# Fitting a nanobody to an Ltp-like helix-turn-helix domain

A surface that mixes methionines and tyrosines with acidic side chains and glycine-rich loops poses an awkward chemical problem. A binder has to cover the greasy patches while finding partners for the carboxylates and backbone groups that it takes away from water. Here that surface belonged to a putative host cell surface-exposed lipoprotein with an Ltp-like HTH domain, from Microlunatus sp. Gsoil 973, and the binder was a nanobody.

Target sequence: MGGMSKKGLIDQLSSPYGEGFDRADAKFAVNHITVNWNHQAALSAESYLEMGGMSESALIDQLHSPYGEQFTLKQARYGAHYAYTHH

Starting nanobody: EVQLVESGGGLVQPGGSLRLSCAASDYISNIRRIGWYRQAPGKGREFVAAIVSTGRLNYADSVKGRFTISRDNSKNTVYLQMNSLRAEDTAVYYCAALVQGLIMKKYWGQGTQVTVSS

In silico complex, binder last:
């Protein structure tokens, strides 16, 4: 999985514009896999940084927002900081 | 698959204005970031302006105060209003989008030429 939050993955799997699975089934599946969500946040942050023009604080907001990637704030802070310090 | 189509380029005198359009083929909710880049002859591609899905806008320092990026969600379209154009703004302007699916993918349009010349 390429930089998706838990909520984002459930949304993508259950979206009619994504995989179209029933939402309850998508939620069940995602809750039963083991994922390093901090690592996913870092991958997501790196994708944004490759396009340029974003400060670390703007990146945290984008990763956390319900209109963005929907990571927890802790995950978003981790991912944005990691991408900036290891970029 | 996302397709991006730019339009609105052309020849304009210094001090003039142009408005570029970028039509996206997919729903804007999947587009996490969409914006404009430019490449002048003999130079690398540089960032110009972008909108992220939270609504936050970003501009390169060289265009702040002169260029305005906006979007129309009903038409799945992003605009770049370019005012007070200068010779150094001459470039091919590309639309680019960062789209989240099962993997995060970057898409580019084919570009539109902007020439600022007397």
């Amino acid at each position: 999985m390429g930089g998706m939050s838990k909520k984002g993955l459930i949304d993508q799997l259950s979206s009619p514009y994504g995989e179209g699975f029933d939402r309850a089934d998508a939620k069940f599946a995602v809750n039963h896999i083991t994922v390093n969500w901090n690592h996913q946040a870092a991958l997501s942050a790196e994708s944004y940084l490759e396009m340029g023009g974003m400060s670390e604080s703007a990146l945290i907001d984008q990763l956390h927002s319900p209109y963005g990637e929907q990571f927890t704030l802790k995950q978003a802070r981790y991912g944005a900081h990691y991408a900036y310090t290891h970029h | 698959e996302v397709q991006l189509v730019e339009s609105g380029g052309g020849l304009v005198q210094p001090g003039g204005s142009l408005r570029l359009s970028c039509a996206a083929s997919d729903y804007i909710s999947n587009i996490r970031r969409i914006g404009w880049y430019r490449q002048a002859p003999g130079k690398g591609r540089e960032f110009v302006a972008a909108i992220v899905s939270t609504g936050r806008l970003n501009y390169a320092d060289s265009v702040k105060g002169r260029f305005t990026i906006s979007r129309d969600n009903s038409k799945n379209t992003v605009y770049l209003q370019m005012n007070s154009l200068r010779a150094e703004d001459t470039a091919v302007y590309y639309c680019a989008a960062l789209v989240q699916g099962l993997i995060m993918k970057k898409y580019w349009g084919q570009g539109t030429q902007v020439t600022v010349s007397s």

All structures and binding outcomes described here were computed, and none was measured in an experiment. A script chose the substitutions, applying each set to the best design so far, called the parent. Residues are numbered sequentially along each chain, without an antibody numbering scheme, and belong to the nanobody unless assigned to the target.

## Trial 1: R32A/T54V

R32 in CDR1 lay against target Y48 and formed a salt bridge with target E69, while T54 in CDR2 hydrogen-bonded to target Q62. Replacing them with alanine and valine was predicted to weaken binding severely, and no reliable pose emerged. Neither new side chain could supply the old polar interaction, a plausible cause, though their shares of the damage could not be separated.

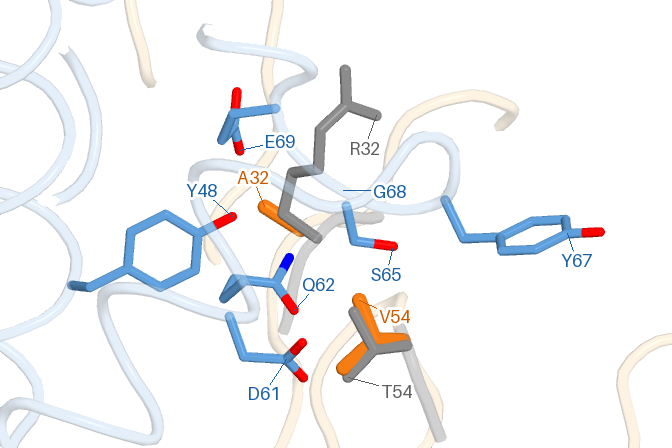
R32A/T54V near target Y48, Q62 and E69, with old side chains in gray, new ones in orange and target residues in blue. The close-ups each come from a single predicted structure, whose polar contacts are dashed; the description keeps to bonds found in a majority of the models.

## Trial 2: R33V/K106W

R33 in CDR1 hydrogen-bonded to the backbone of target Y48 and G52 and touched target M51 and M54. K106 in CDR3 also rested on target M51. With valine and tryptophan in their places, predicted affinity was essentially unchanged, and the parent stayed.

V33 still touched target Y48 and M51 but made no hydrogen bonds. W106 covered target E50 and M51 and hydrogen-bonded to target E50 and the backbone of target S47. Gains at one position may have offset losses at the other.

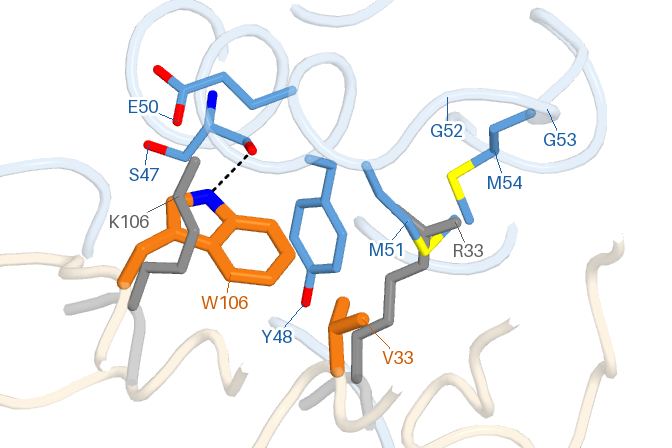
R33V/K106W beside target S47, Y48, E50, M51 and G52.

## Trial 3: V52L/G101S

V52 in CDR2 sat against target M54 and Q62, and G101 in CDR3 only grazed target M4 and Q12. The change to leucine and serine was predicted to strengthen binding, and this design became the parent.

L52 kept the same partners, S101 merely brushed target Q12, and T54 lost its hydrogen bond to target Q62. The contacts did not explain the gain, although leucine might have filled the space better or serine might have stiffened the loop.

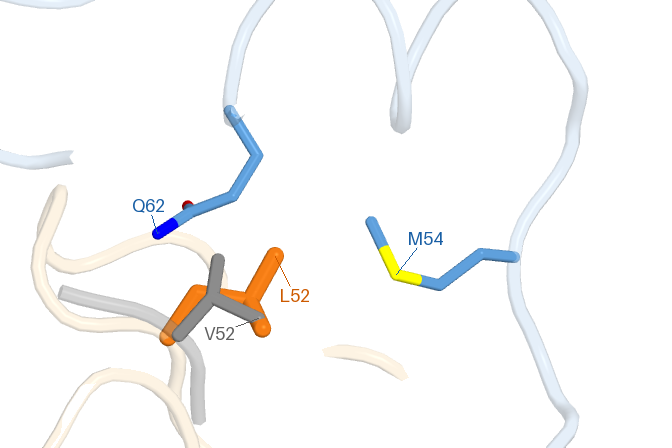
V52L with target M54 and Q62.

## Trial 4: S29W/R32L

Both substitutions fell in CDR1, where S29 had no lasting target contact and R32 touched target Y48 and G68 while pairing with target E69. Together they were expected to reduce affinity and were dropped.

W29 reached target S15 and Y17. L32 stayed against target Y48 and E69 and hydrogen-bonded through its backbone to target Q62. However, the salt bridge was gone, as were hydrogen bonds from CDR3 to the backbone of target G2 and G3. The added packing apparently did not repay those polar losses.

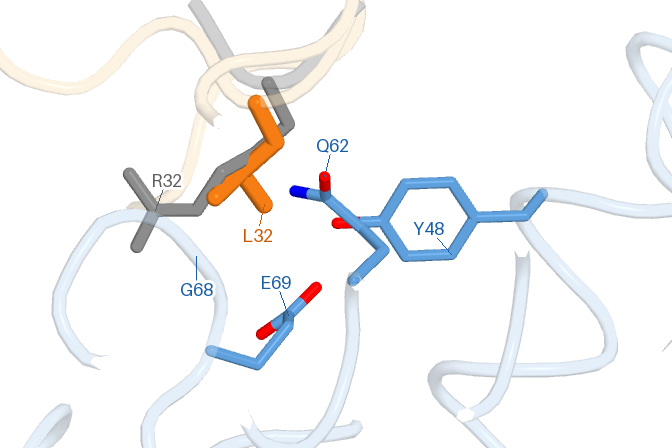
R32L among target Y48, Q62, G68 and E69.

## Trial 5: L52V/S53Q

L52, lying on target M54 and Q62, reverted to valine. Its neighbour S53, which hydrogen-bonded to target Q62 and the backbone of target Y67, became glutamine. Predicted binding weakened sharply.

V52 retained its partners, but Q53 lost the serine's hydrogen bonds and only skimmed target Y67. Since valine had been tolerated at the start, the likelier culprit was a glutamine too long for the serine's geometry.

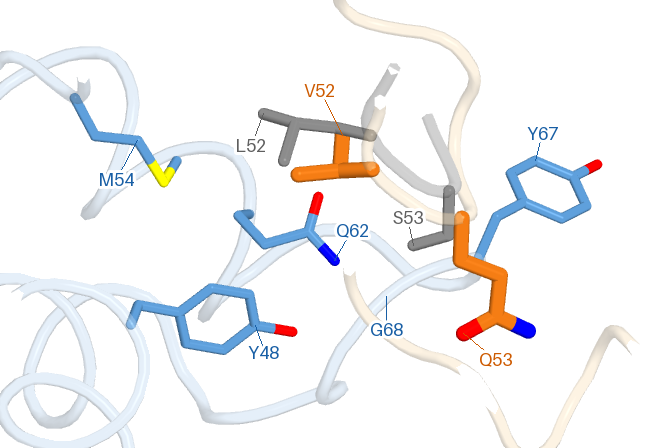
L52V/S53Q near target M54, Q62 and Y67.

## Trial 6: N58L/I103T

N58 in CDR2 made only glancing contact with target G53 and M54, as did I103 in CDR3 with target M1 and G2. Leucine and threonine at these positions were expected to enhance affinity, and both were carried forward.

L58 settled onto target M54, while T103 remained marginal. L102 picked up target M4, and R33 left target Y48 and M54 while gaining a hydrogen bond to the backbone of target M51. Leucine against methionine offered a reasonable hydrophobic explanation, but neither substitution was tested alone.

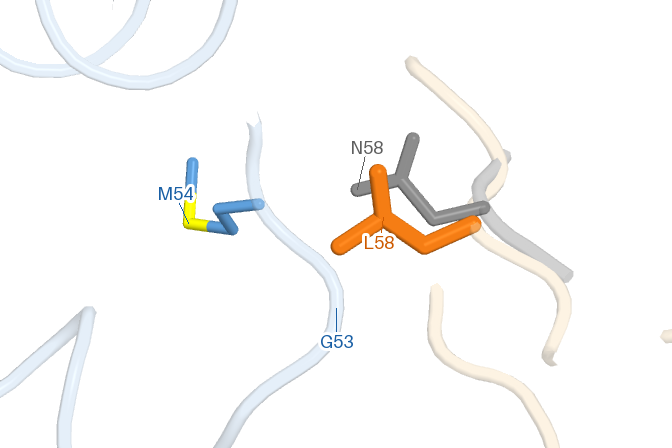
N58L beside target G53 and M54.

## Trial 7: N30T/L52V

In the new parent, N30 in CDR1 hydrogen-bonded to target Q12, and L52 still lay on target M54 and Q62. Exchanging them for threonine and valine was predicted to weaken binding greatly. The complex had no dependable pose, so a broken hydrogen bond combined with thinner packing was only a possible explanation.

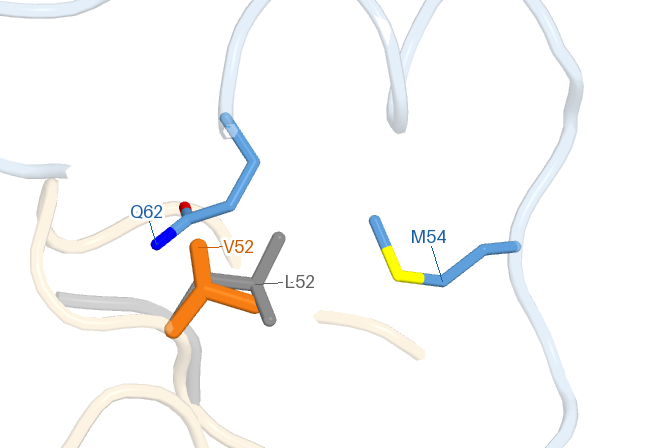
L52V laid onto the parent's pose, with target M54 and Q62.

## Trial 8: N30Q/L98S

Glutamine lengthened N30, the partner of target Q12, while serine replaced L98, a CDR3 residue resting on target S47 and Y48. Expected affinity fell steeply, and the nanobody could not be placed with confidence. A small hydroxyl side chain would be a poor substitute for leucine against an aromatic ring, though moving the amide at position 30 could also have contributed.

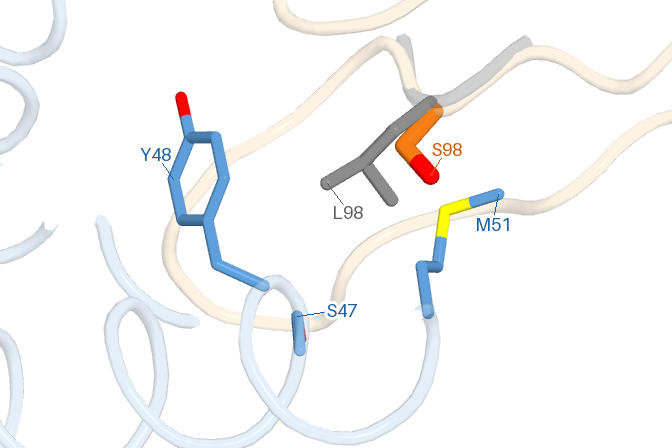
L98S superposed on the parent's pose near target S47, Y48 and M51.

## Trial 9: L98D/S101A

Here L98, against target S47 and Y48, became aspartate, and S101, in light contact with target Q12, became alanine. The pair was predicted to weaken binding drastically and gave no trustworthy pose. The cost of burying a carboxylate where leucine had been seemed a likelier cause than the loss of a peripheral hydroxyl.

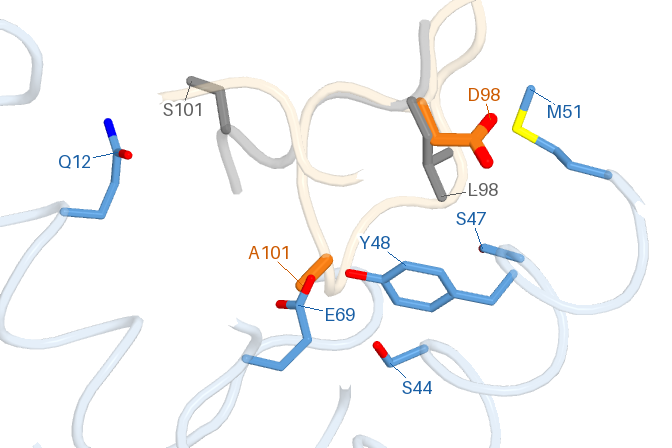
L98D/S101A laid onto the parent's pose, with target Q12, S47, Y48 and M51.

## Trial 10: N30M/Q100L

Hydrophobic side chains replaced the amides of N30, which hydrogen-bonded to target Q12, and Q100 in CDR3, which touched target M4 and hydrogen-bonded to the backbone of target G2 and G3. This was expected to reduce affinity.

M30 scarcely reached target Q12, and L100 kept only the packing on target M4. L102 also came away from target M4 and Q12. The lost hydrogen bonds had probably helped to seat the loops.

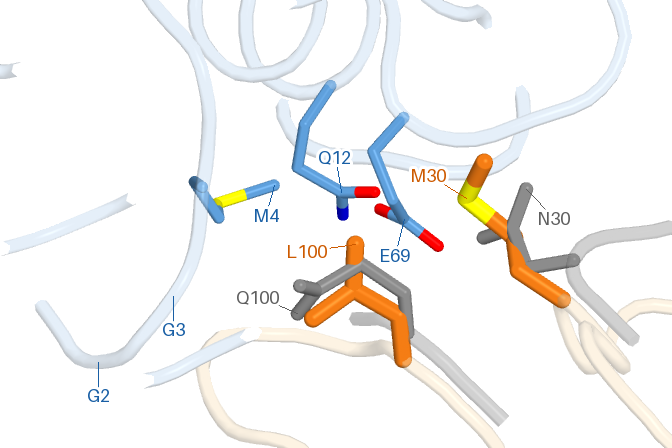
N30M/Q100L with target G2, G3, M4 and Q12.

## Trial 11: Q100R/L102F

Q100, bonded to the backbone of target G2 and G3, now became arginine. L102, which touched target M4 and Q12 and shared a main-chain hydrogen bond with target G2, became phenylalanine. These substitutions were predicted to strengthen binding, and the variant took over as parent.

R100 preserved the glutamine's contacts and added a salt bridge to target E69. F102 gave up the main-chain bond but spread across target M4, L9, Q12, L13 and E19, and R32 gained a hydrogen bond to the backbone of target G68. Charge pairing, broader aromatic packing or both could have produced the gain.

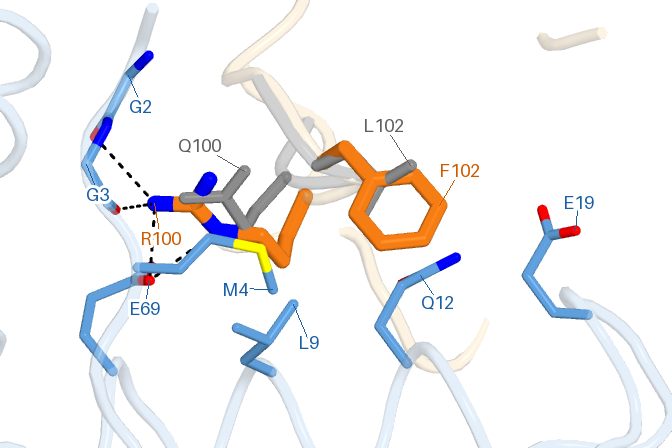
Q100R/L102F among target G2, G3, M4, L9, Q12, E19 and E69.

## Trial 12: R56S/F102Y

R56 in CDR2 lay on target A58 and formed a salt bridge with target D61, while F102 occupied the patch around target L9 and L13. Serine and tyrosine left expected affinity about where it was, so the parent was retained.

S56 made no persistent contact. Y102 kept the ring's packing and added a hydrogen bond to target E19. Either the salt bridge was worth little or the new bond compensated for it.

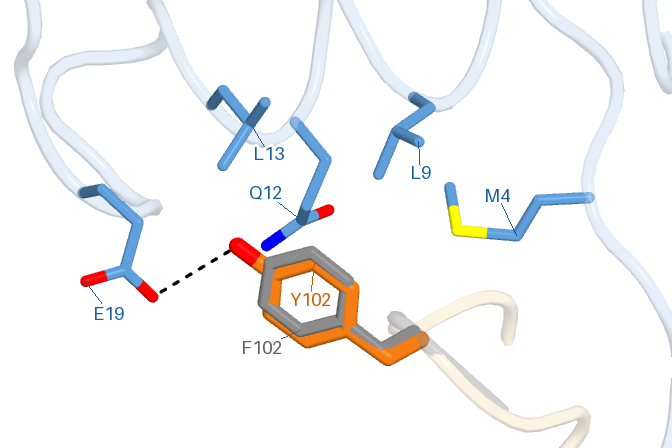
F102Y with target M4, L9, Q12, L13 and E19.

## Trial 13: S101M/F102D

Methionine replaced S101, at the fringe of target M4 and Q12, and aspartate replaced the broadly packed F102. Binding was predicted to weaken substantially, with no credible pose. Aspartate would remove the ring and bring a negative charge near target leucines and target E19, which probably hurt, although the bulkier M101 could not be excluded.

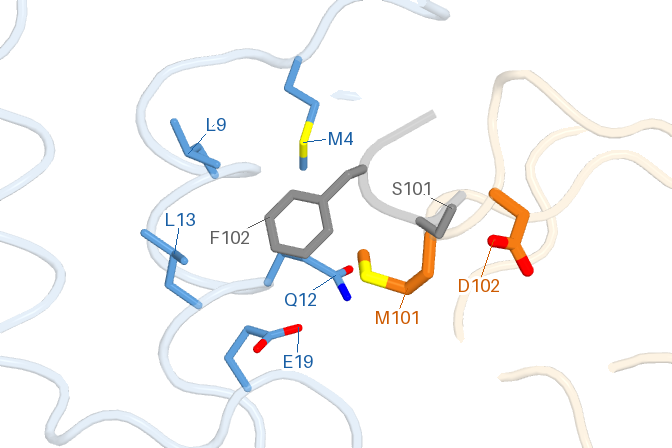
S101M/F102D overlaid on the parent's pose near target M4, L9, Q12, L13 and E19.

## Trial 14: F102Y/K106S

Tyrosine again replaced F102 on its largely hydrophobic patch. Serine replaced K106, which touched target M51 and formed a salt bridge with target E50. Predicted binding hardly moved, and neither substitution was kept.

Y102 hydrogen-bonded to target E19 again but lost target M4 and L13, while S106 retained contact with target M51. The result suggested that either ring suited position 102 and that the lysine's salt bridge was not essential.

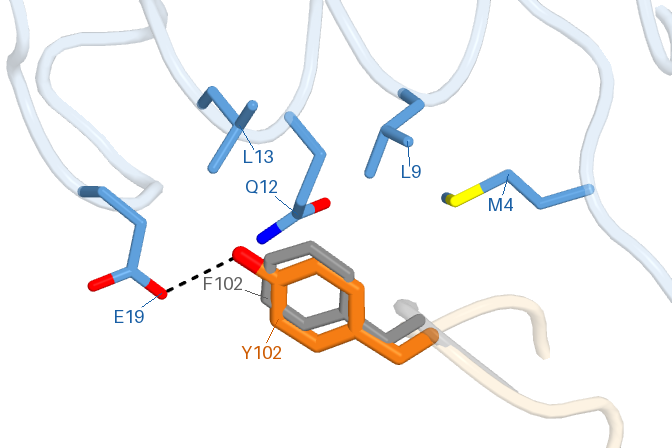
F102Y beside target M4, L9, Q12, L13 and E19.

## Trial 15: T54Y/L98Y

Tyrosines took the places of T54, against target Q62, and L98, against target Y48 and M51. The change was expected to reduce affinity heavily, and no well-defined complex resulted. One or both rings may have been too large for the available space.

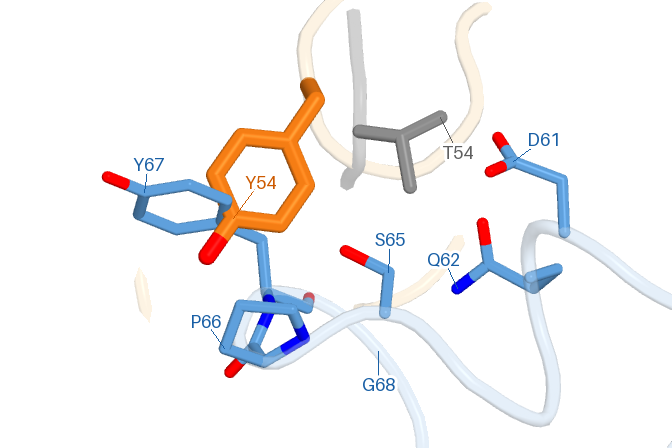
T54Y laid onto the parent's pose near target D61, Q62, S65 and Y67.

## Trial 16: L52I/S53V

Beta-branched residues replaced L52, on target M54 and Q62, and S53, the hydrogen-bond partner of target Q62 and Y67. Modelled binding became much weaker.

I52 no longer reached target M54, V53 made only faint contacts, and T54 lost its hold on target Q62. The missing hydroxyl and altered shapes seemed to have loosened this stretch of CDR2, and a restored main-chain bond from F102 to target G2 did not compensate.

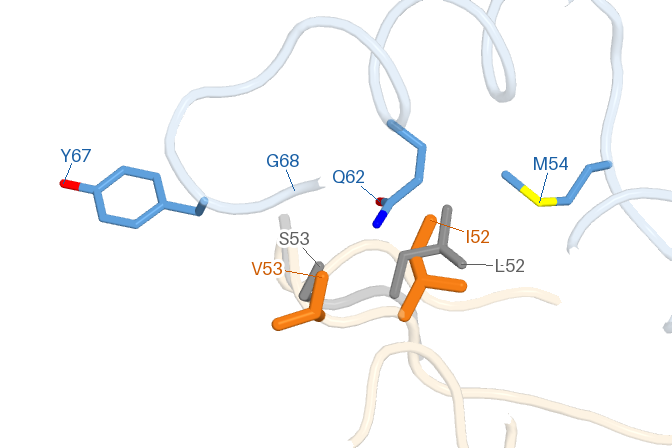
L52I/S53V with target M54, Q62, Y67 and G68.

## Trial 17: F102A/M104N

F102, spread over target M4, L9 and their neighbours, was cut back to alanine. M104, a CDR3 residue on target S47 and Y48, became asparagine. The pair was predicted to weaken binding profoundly and left the pose unresolved. Stripping nonpolar surface from both patches was the probable cause.

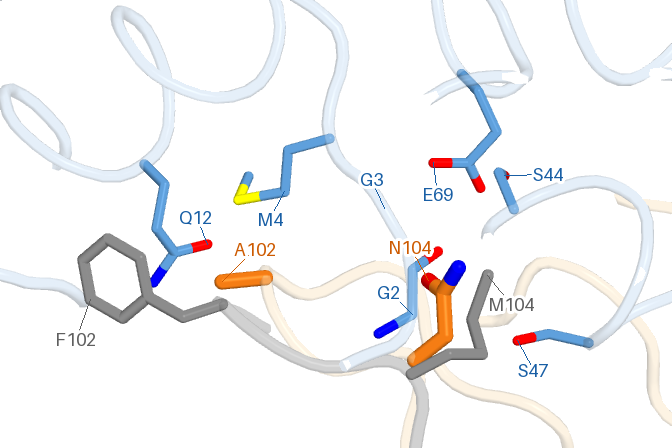
F102A/M104N superposed on the parent's pose, with target M4, Q12, S44 and S47.

## Trial 18: S101N/F102K

S101, just within reach of target M4 and Q12, became asparagine, and F102, whose contacts ran from target M4 to target E19, became lysine. Expected affinity was greatly reduced.

The nanobody shifted, and neither new residue held a stable contact. Lysine found no salt bridge with target E19, which suggested that this patch favored a ring over a complementary charge, although N101 might also have disturbed the loop.

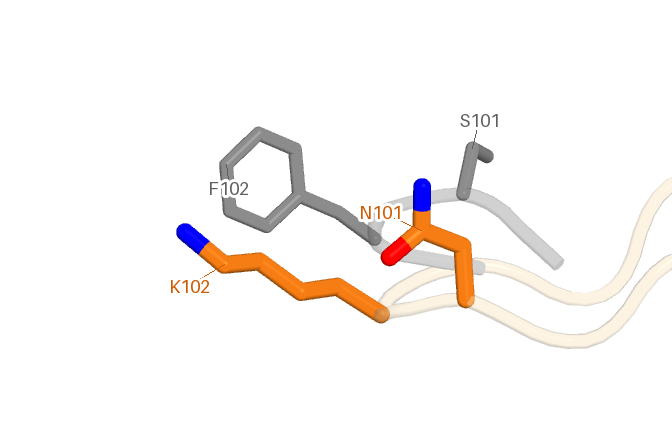
S101N/F102K, with the parent laid onto the variant's pose.

## Trial 19: S53Y/S101A

S53, hydrogen-bonded to target Q62 and the backbone of target Y67, became tyrosine, while S101, at the edge of target M4 and Q12, became alanine. This combination was predicted to weaken binding by a wide margin.

Y53 leaned on target Y67 without the serine's hydrogen bonds, and A101 only grazed target M4. T54 regained its bond to target Q62, evidently too little to compensate. As with glutamine and valine, losing the small hydroxyl side chain at position 53 was the likeliest explanation.

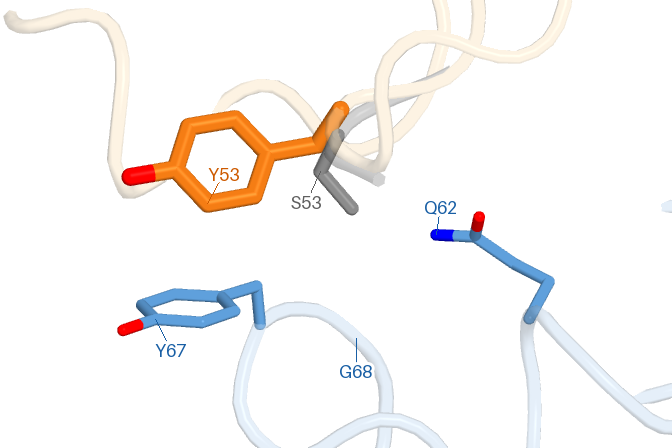
S53Y beside target Q62, Y67 and G68.

## The design carrying V52L/N58L/Q100R/G101S/L102F/I103T

The best design was the one made in trial 11. It had a confidently modelled interface and was predicted to bind far more strongly than the starting nanobody.

Final nanobody: EVQLVESGGGLVQPGGSLRLSCAASDYISNIRRIGWYRQAPGKGREFVAAILSTGRLLYADSVKGRFTISRDNSKNTVYLQMNSLRAEDTAVYYCAALVRSFTMKKYWGQGTQVTVSS

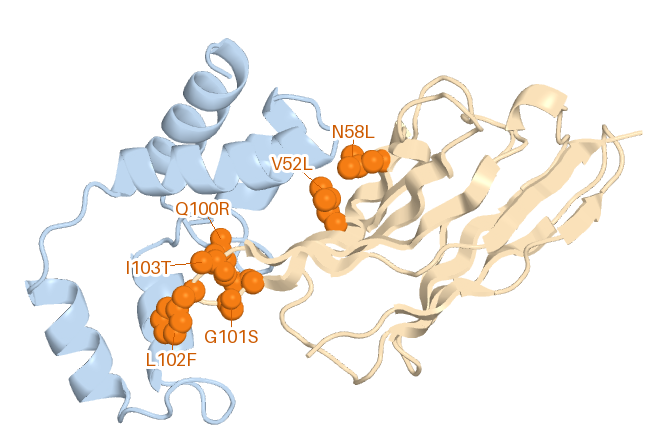
The whole final complex, with the target in pale blue, the nanobody in pale orange and the side chains that differ from the start as orange spheres.

## What this target wants from a binder

The predictions favored hydrophobic side chains of the appropriate size on each greasy patch. These were phenylalanine or tyrosine at position 102 around target L9, leucines at 52 and 58 on target M54, and L98 and M104 around target Y48. Framework residues Y37 and F47 covered the stretch from target M51 to G53.

They also favored specific polar partners: arginines at 32 and 100 for target E69, a hydrogen-bond donor at 100 for the backbone of target G2 and G3, and serine at 53 for target Q62 and the backbone of target Y67. Every variant that replaced N30 or T54 fared worse. R33, R56 and K106 looked more negotiable, so not every salt bridge appeared equally valuable.

Because substitutions always came in pairs, these assignments remained inferences. On that evidence, the predictions argued against charged or very small residues at 102, serine, aspartate or tyrosine at 98, larger side chains at 53, and trading the polar contacts at 32 and 100 for hydrophobic packing alone.